User: The target is a DUF4398 domain-containing protein from unclassified Desulfuromonadales.

Target sequence: MGDCDCPKIPAAAESRTASCREMVAKCQATMTRRAADEELFEEYGQAKERYIEGNTFARKREWDSAIEAFEDAARIWEGLAKESQSVNGEKAADAARQARDAADLAREYRERQSG

Starting binder: SPKGRFVMANIETDGNFVGAQIDLDLDDDDVIAAIKNVNASSFGDLTADEVTEILAEVVRAARSTPADSDERELEVTTSSGRVVTVDFFVMADN

Predicted structure:
Amino acid sequence: MGDCDCPKIPAAAESRTASCREMVAKCQATMTRRAADEELFEEYGQAKERYIEGNTFARKREWDSAIEAFEDAARIWEGLAKESQSVNGEKAADAARQARDAADLAREYRERQSG
Amino acid sequence: SPKGRFVMANIETDGNFVGAQIDLDLDDDDVIAAIKNVNASSFGDLTADEVTEILAEVVRAARSTPADSDERELEVTTSSGRVVTVDFFVMADN
Repeated sequence: MGDCDCPKIPAAAESRTASCREMVAKCQATMTRRAADEELFEEYGQAKERYIEGNTFARKREWDSAIEAFEDAARIWEGLAKESQSVNGEKAADAARQARDAADLAREYRERQSG
Repeated sequence: SPKGRFVMANIETDGNFVGAQIDLDLDDDDVIAAIKNVNASSFGDLTADEVTEILAEVVRAARSTPADSDERELEVTTSSGRVVTVDFFVMADN
């Protein structure tokens, strides 16, 4: 949850005021991280859509287009993984590997069918 | 020339996305190994064991699915009770 409250504390309680500032700073850092993760989540979805286009091309045996789509998705996910240390970065790294594997498979089919 | 059949599967649940490509012509031991090589690093709502359960069900369905069929949708209930929908198709040479 992103709920962050700093209790209203009289100035005479200076140590409690310092604790409130620490809590506010921690809350602000958490909110900033969540906002950045939400932006990365949208780009994560764009890569997913590109990957699904790759599957569509592979179903049609349009190997060059499938490879391009899978590699495009992988590049987007790889970029997101480098920019995020959150769980969304780990998801992006996993998805990128899967997209690279899909592209490699499409290359194998292209080679065998042109052979 | 390996002109085998592959299942191309997508699992989406709770923000997770797992794409998988599994060779259907492998024997059972090698299929299990291929499933475990699908990188489903445990993340939040799906563990590697859950992904293995789901993909094992997909492989069973895919082995009875003609390669020229349209994409299929499979609903899998894991041993933990999670219900997951998987879209898959079978890719093969002619």

Advisor: All the structures and binding outcomes discussed here are computed predictions, not measurements.

User: What does the binder mutation F17H do?

Advisor: Phe17, on the second strand, rests against the target's Tyr44, Lys48, Tyr51 and Trp77. The mutation is predicted to be neutral, so the parent sequence stays. Histidine keeps those neighbors and makes a backbone hydrogen bond with Tyr44, while the binder's Glu12 loses its packing against Lys48. Another flat ring of similar size apparently suffices.

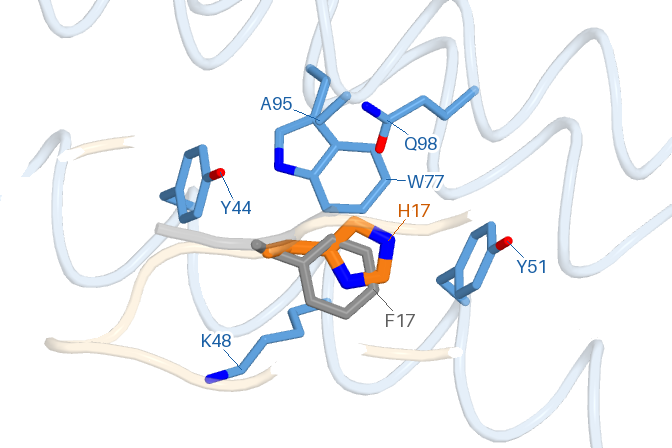
F17H, with the old side chain gray, the new one orange, and target residues including Tyr44, Tyr51 and Trp77 blue. These views use one predicted model apiece and draw its polar contacts as dashes; the text follows the consensus of the predictions, so the two can differ.

User: How about E12I, on the first strand?

Advisor: Glu12 lies against the target's Lys48 and forms a salt bridge with it. Predicted binding is much weaker, with no reliable pose. Isoleucine cannot pair with a positive charge, which probably explains the loss.

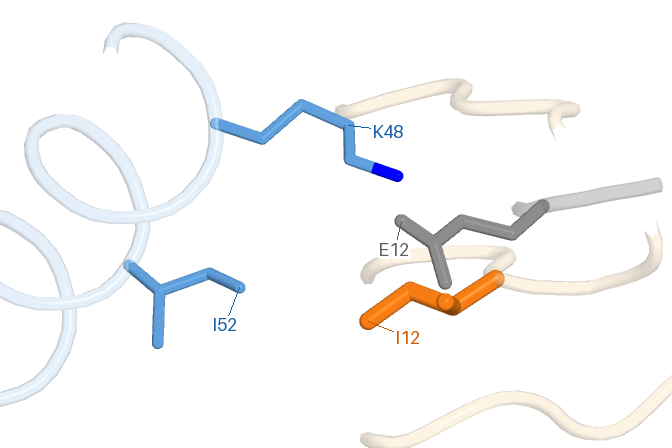
E12I beside target Lys48 and Ile52.

User: What if P2Q/M8T/D70Y are made together?

Advisor: Pro2 grazes the target's Arg112, Met8 leans on its Leu105, and Asp70 forms a salt bridge with its Arg59. This mutant is far inferior by the score and has no dependable placement. Losing the charge pair or shortening the hydrophobic side chain could be responsible, but the effects cannot be separated.

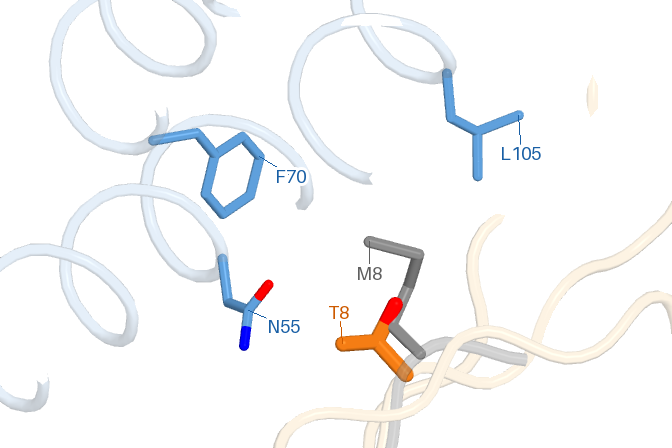
M8T near target Asn55, Phe70 and Leu105.

User: And Q21R?

Advisor: Gln21, on the second strand, hydrogen-bonds to the target's Tyr51 and nestles against its Ala102 and Leu105. Arginine is predicted to be severely damaging, leaving the pose uncertain. A longer, charged side chain may not fit where the neutral amide does.

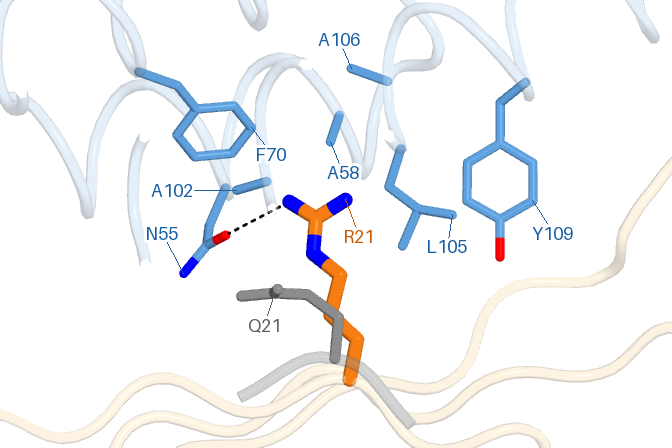
Q21R among target Phe70, Ala102 and Leu105.

User: What happens with F89M?

Advisor: Phe89, on the fourth strand, lies across the target's Asn55 and Arg59. The mutation is predicted to diminish binding sharply, and no convincing complex emerges. Methionine is hydrophobic too, so the broad, rigid ring may be what suits these polar side chains.

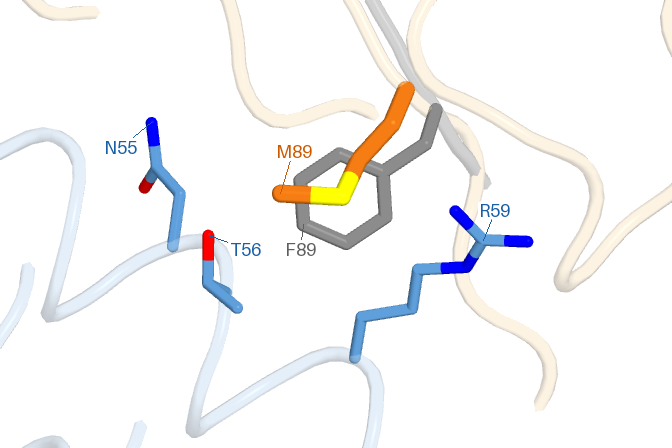
F89M beside target Asn55, Thr56 and Arg59.

User: What about M91A, on the same strand?

Advisor: Met91 reaches the target's Ala58, Trp63, Leu105 and Tyr109. Alanine is predicted to be highly deleterious, with no trustworthy pose. A lone methyl group probably leaves this hydrophobic patch unfilled.

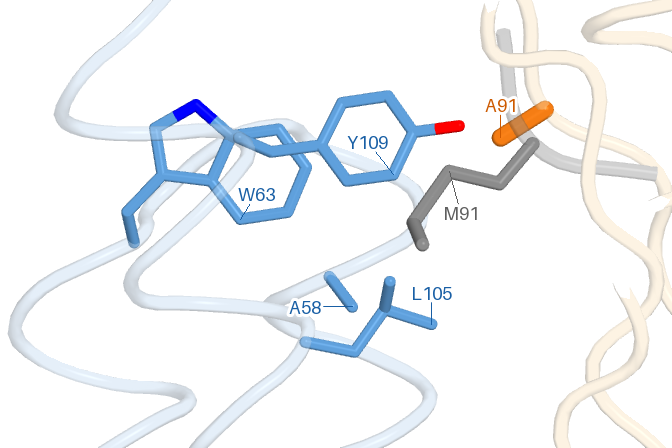
M91A laid onto the parent's pose, with target Ala58, Trp63, Leu105 and Tyr109.

User: How does F17Y fare?

Advisor: The parent's Phe17 sits among the target's Tyr44, Lys48, Tyr51 and Trp77. With tyrosine, predicted binding is far weaker and the placement is unresolved. Since histidine is tolerated, polarity alone is an unlikely cause. The hydroxyl may make the ring too long.

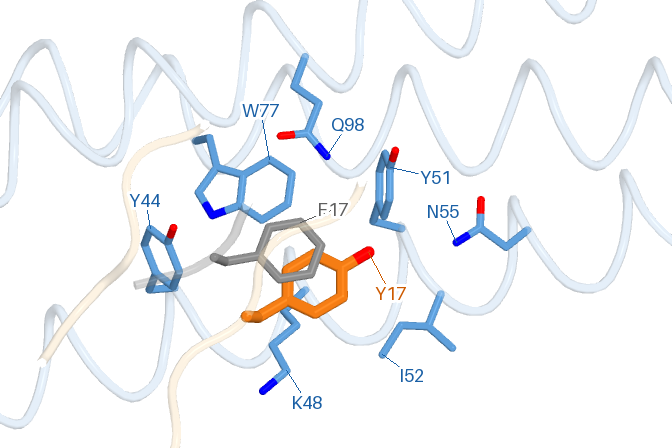
F17Y amid target Tyr44, Lys48, Tyr51 and Trp77.

User: What does S41V/F89Q/M91H do?

Advisor: Ser41, in a loop, has no lasting target contact. Phe89 covers the target's Asn55 and Arg59, and Met91 meets the patch around its Trp63. The combination is predicted to be very damaging and gives no reliable pose. That fits the earlier losses at binder positions 89 and 91, though no single mutation can be blamed.

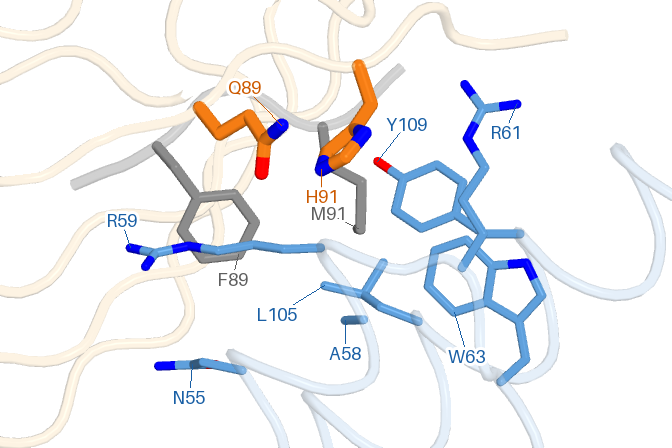
F89Q/M91H near target Asn55, Arg59, Trp63 and Tyr109.

User: And R5L, in the N-terminal loop?

Advisor: Arg5 only brushes the target's Tyr109. The mutant is greatly inferior by the score, with no credible docking. Such a faint contact does not explain the result.

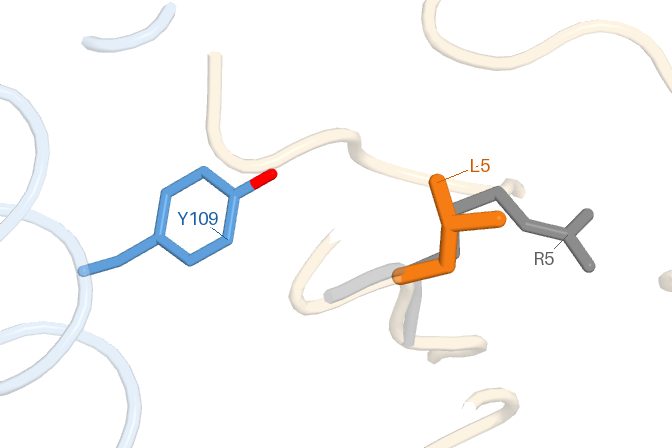
R5L beside target Tyr109.

User: What about K3I, in the same loop?

Advisor: Lys3 makes only glancing contact with the target's Arg112. This mutation is predicted to boost binding, and the mutant becomes the parent sequence. Ile3 settles against the target's Glu108, Tyr109 and Arg112, and the binder's Ser1 gains a backbone hydrogen bond with Arg112. Isoleucine probably covers their nonpolar portions while removing a positive charge near the arginine.

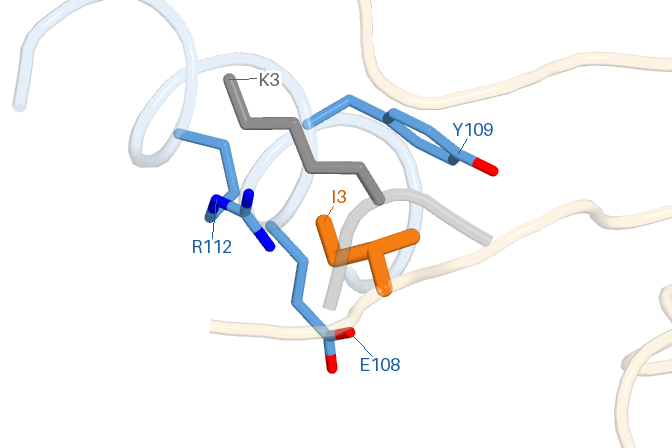
K3I with target Glu108, Tyr109 and Arg112.

User: How does Q21F do on that background?

Advisor: Here Gln21 hydrogen-bonds to the target's Tyr51 and touches its Asp101, Ala102 and Leu105. Phenylalanine is predicted to be strongly deleterious. The ring contacts the target's Phe70 and Leu105, but the binder shifts. Its Met8 and Glu71 gain contacts with the target's Arg59, while Ile3 leaves the target's Glu108 and Tyr109, and the Ser1 hydrogen bond disappears. Extra bulk and the missing amide plausibly unseat it.

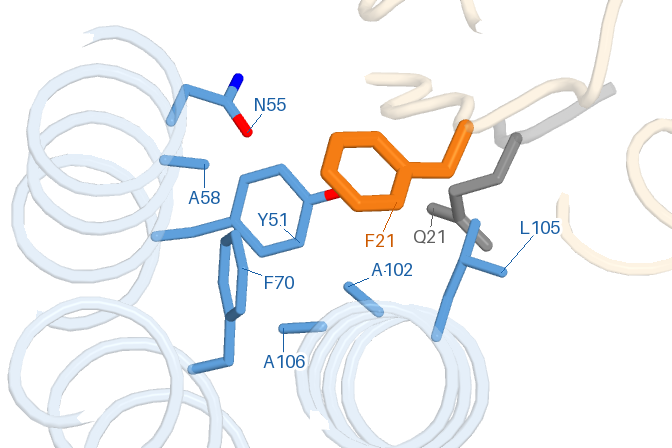
Q21F among target Tyr51, Phe70, Ala102 and Leu105.

User: And N10I/F17G/Q21M?

Advisor: Asn10 skims the target's Asn55, Phe17 occupies the site by its Tyr44 and Trp77, and Gln21 hydrogen-bonds to its Tyr51. Predicted binding is much weaker, without a settled pose. Removing the ring and the glutamine amide could each hurt, but their shares are unknown.

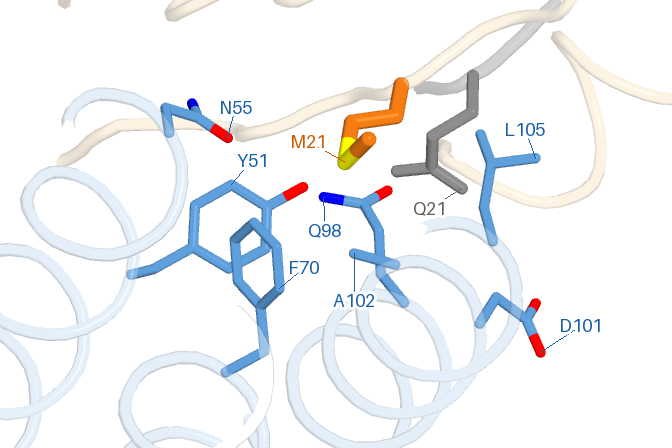
Q21M near target Tyr51, Asp101, Ala102 and Leu105.

User: What does V18L change?

Advisor: Val18, on the second strand, hardly reaches the target's Gln98. The mutant is superior by the score and takes over as the parent sequence. Leu18 is just as peripheral, and the binder's Gly19 loses its backbone hydrogen bond with Gln98, so the contacts do not account for the gain.

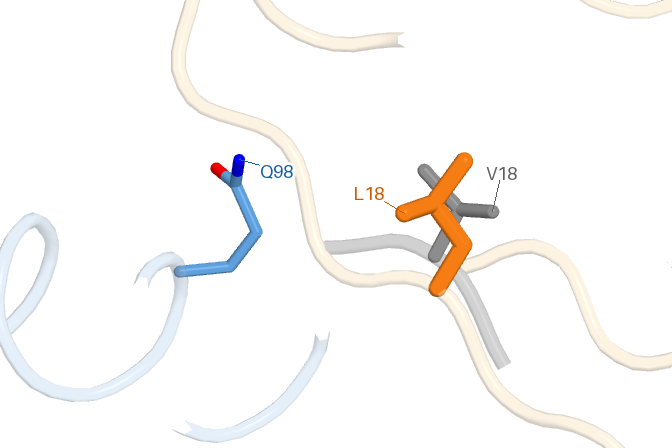
V18L beside target Gln98.

User: How about F6W?

Advisor: In this parent, Phe6 on the first strand rests on the target's Leu105. Tryptophan is predicted to be tolerated, with no clear gain, and is not adopted. Its larger ring also reaches the target's Tyr109, which appears insufficient by itself.

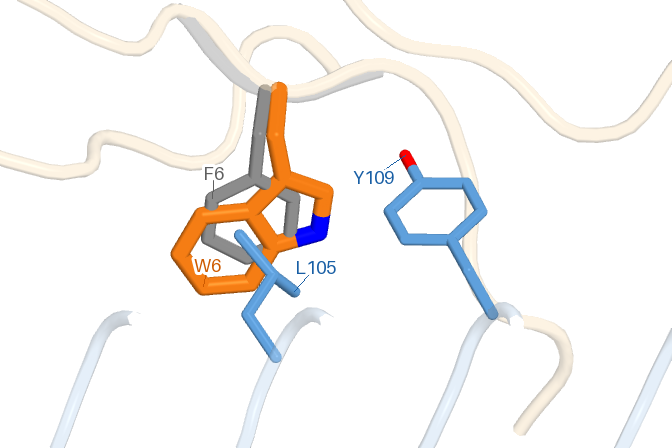
F6W with target Leu105 and Tyr109.

User: What about F6W/M8F/D23N?

Advisor: Phe6 and Met8 both contact the target's Leu105, while Asp23 has no persistent target partner. The combination is predicted to be advantageous and becomes the parent sequence. Trp6 and Phe8 each touch the target's Leu105 and Tyr109, and Asn23 stays unengaged. The binder's Gln21 gains a hydrogen bond to the backbone of target Ala102, and its Met91 trades target Leu105 for Arg61. The paired rings may cover this hydrophobic surface more fully. F6W alone is neutral, so M8F or D23N probably contributes, but neither is isolated.

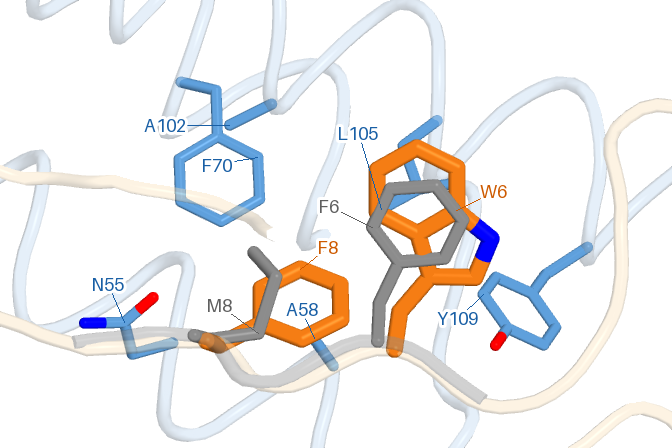
F6W/M8F near target Phe70, Leu105 and Tyr109.

User: And A20V/N39Q/E71T?

Advisor: Ala20 grazes the target's Tyr51 and Gln98, Asn39 grazes its Asp94 and Arg97, and Glu71 packs against its Arg59 with a salt bridge. Predicted binding is about unchanged, so the parent sequence stays. Val20 still skims Tyr51, Gln39 leans on Arg97, and Thr71 hydrogen-bonds to Arg59, while the binder's Val38 loses a backbone hydrogen bond with Arg97. These gains and losses may cancel.

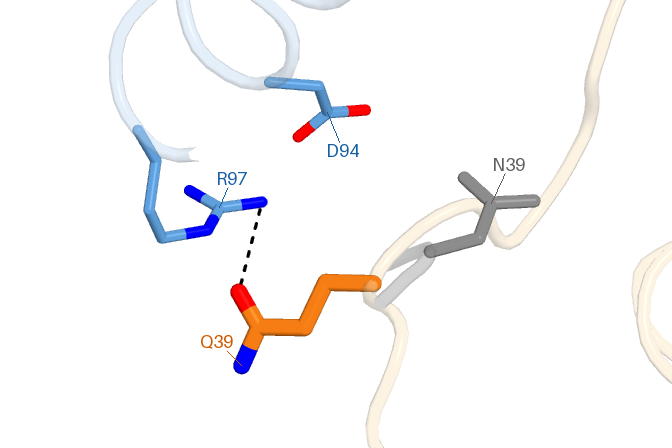
N39Q beside target Asp94 and Arg97.

User: Which design is best overall?

Advisor: The one carrying K3I/F6W/M8F/V18L/D23N. It is far superior to the start by the score, and its interface is predicted with confidence.

Final binder: SPIGRWVFANIETDGNFLGAQINLDLDDDDVIAAIKNVNASSFGDLTADEVTEILAEVVRAARSTPADSDERELEVTTSSGRVVTVDFFVMADN

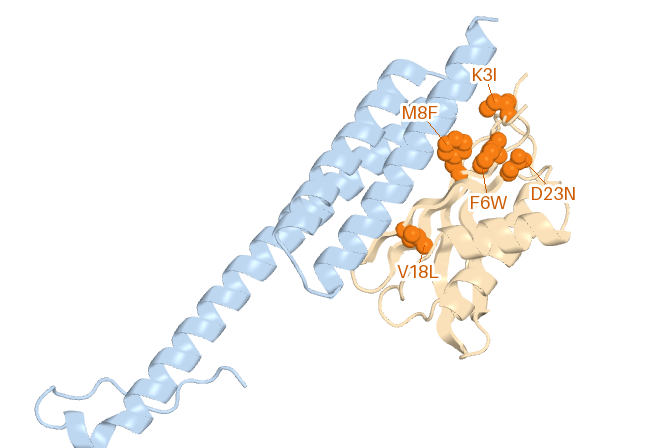
The final complex, with the target pale blue, the binder pale orange, and side chains that differ from the start as orange spheres.

User: What does this target want from a binder?

Advisor: The predictions favor hydrophobic coverage around the target's Leu105 and Tyr109, supplied by the binder's Ile3, Trp6 and Phe8, with the long Met91 extending toward the target's Ala58 and Trp63. They also favor a compact ring, phenylalanine or histidine, at binder position 17 by the target's Tyr44, Tyr51 and Trp77, and Phe89 over the target's Asn55 and Arg59.

The favored polar anchors are the binder's Glu12, paired with target Lys48, and Gln21, hydrogen-bonded to target Tyr51 and Ala102. The binder's Asp68 and Glu71 also pair with the target's Arg61 and Arg59, though Glu71 seems replaceable, at least in combination.

In the binder, the predictions argue against removing the charge at 12, lengthening the ring at 17, placing bulky or charged residues at 21, giving up the ring at 89, or shortening 91. They also disfavor leucine in place of Arg5, for reasons the contacts leave open.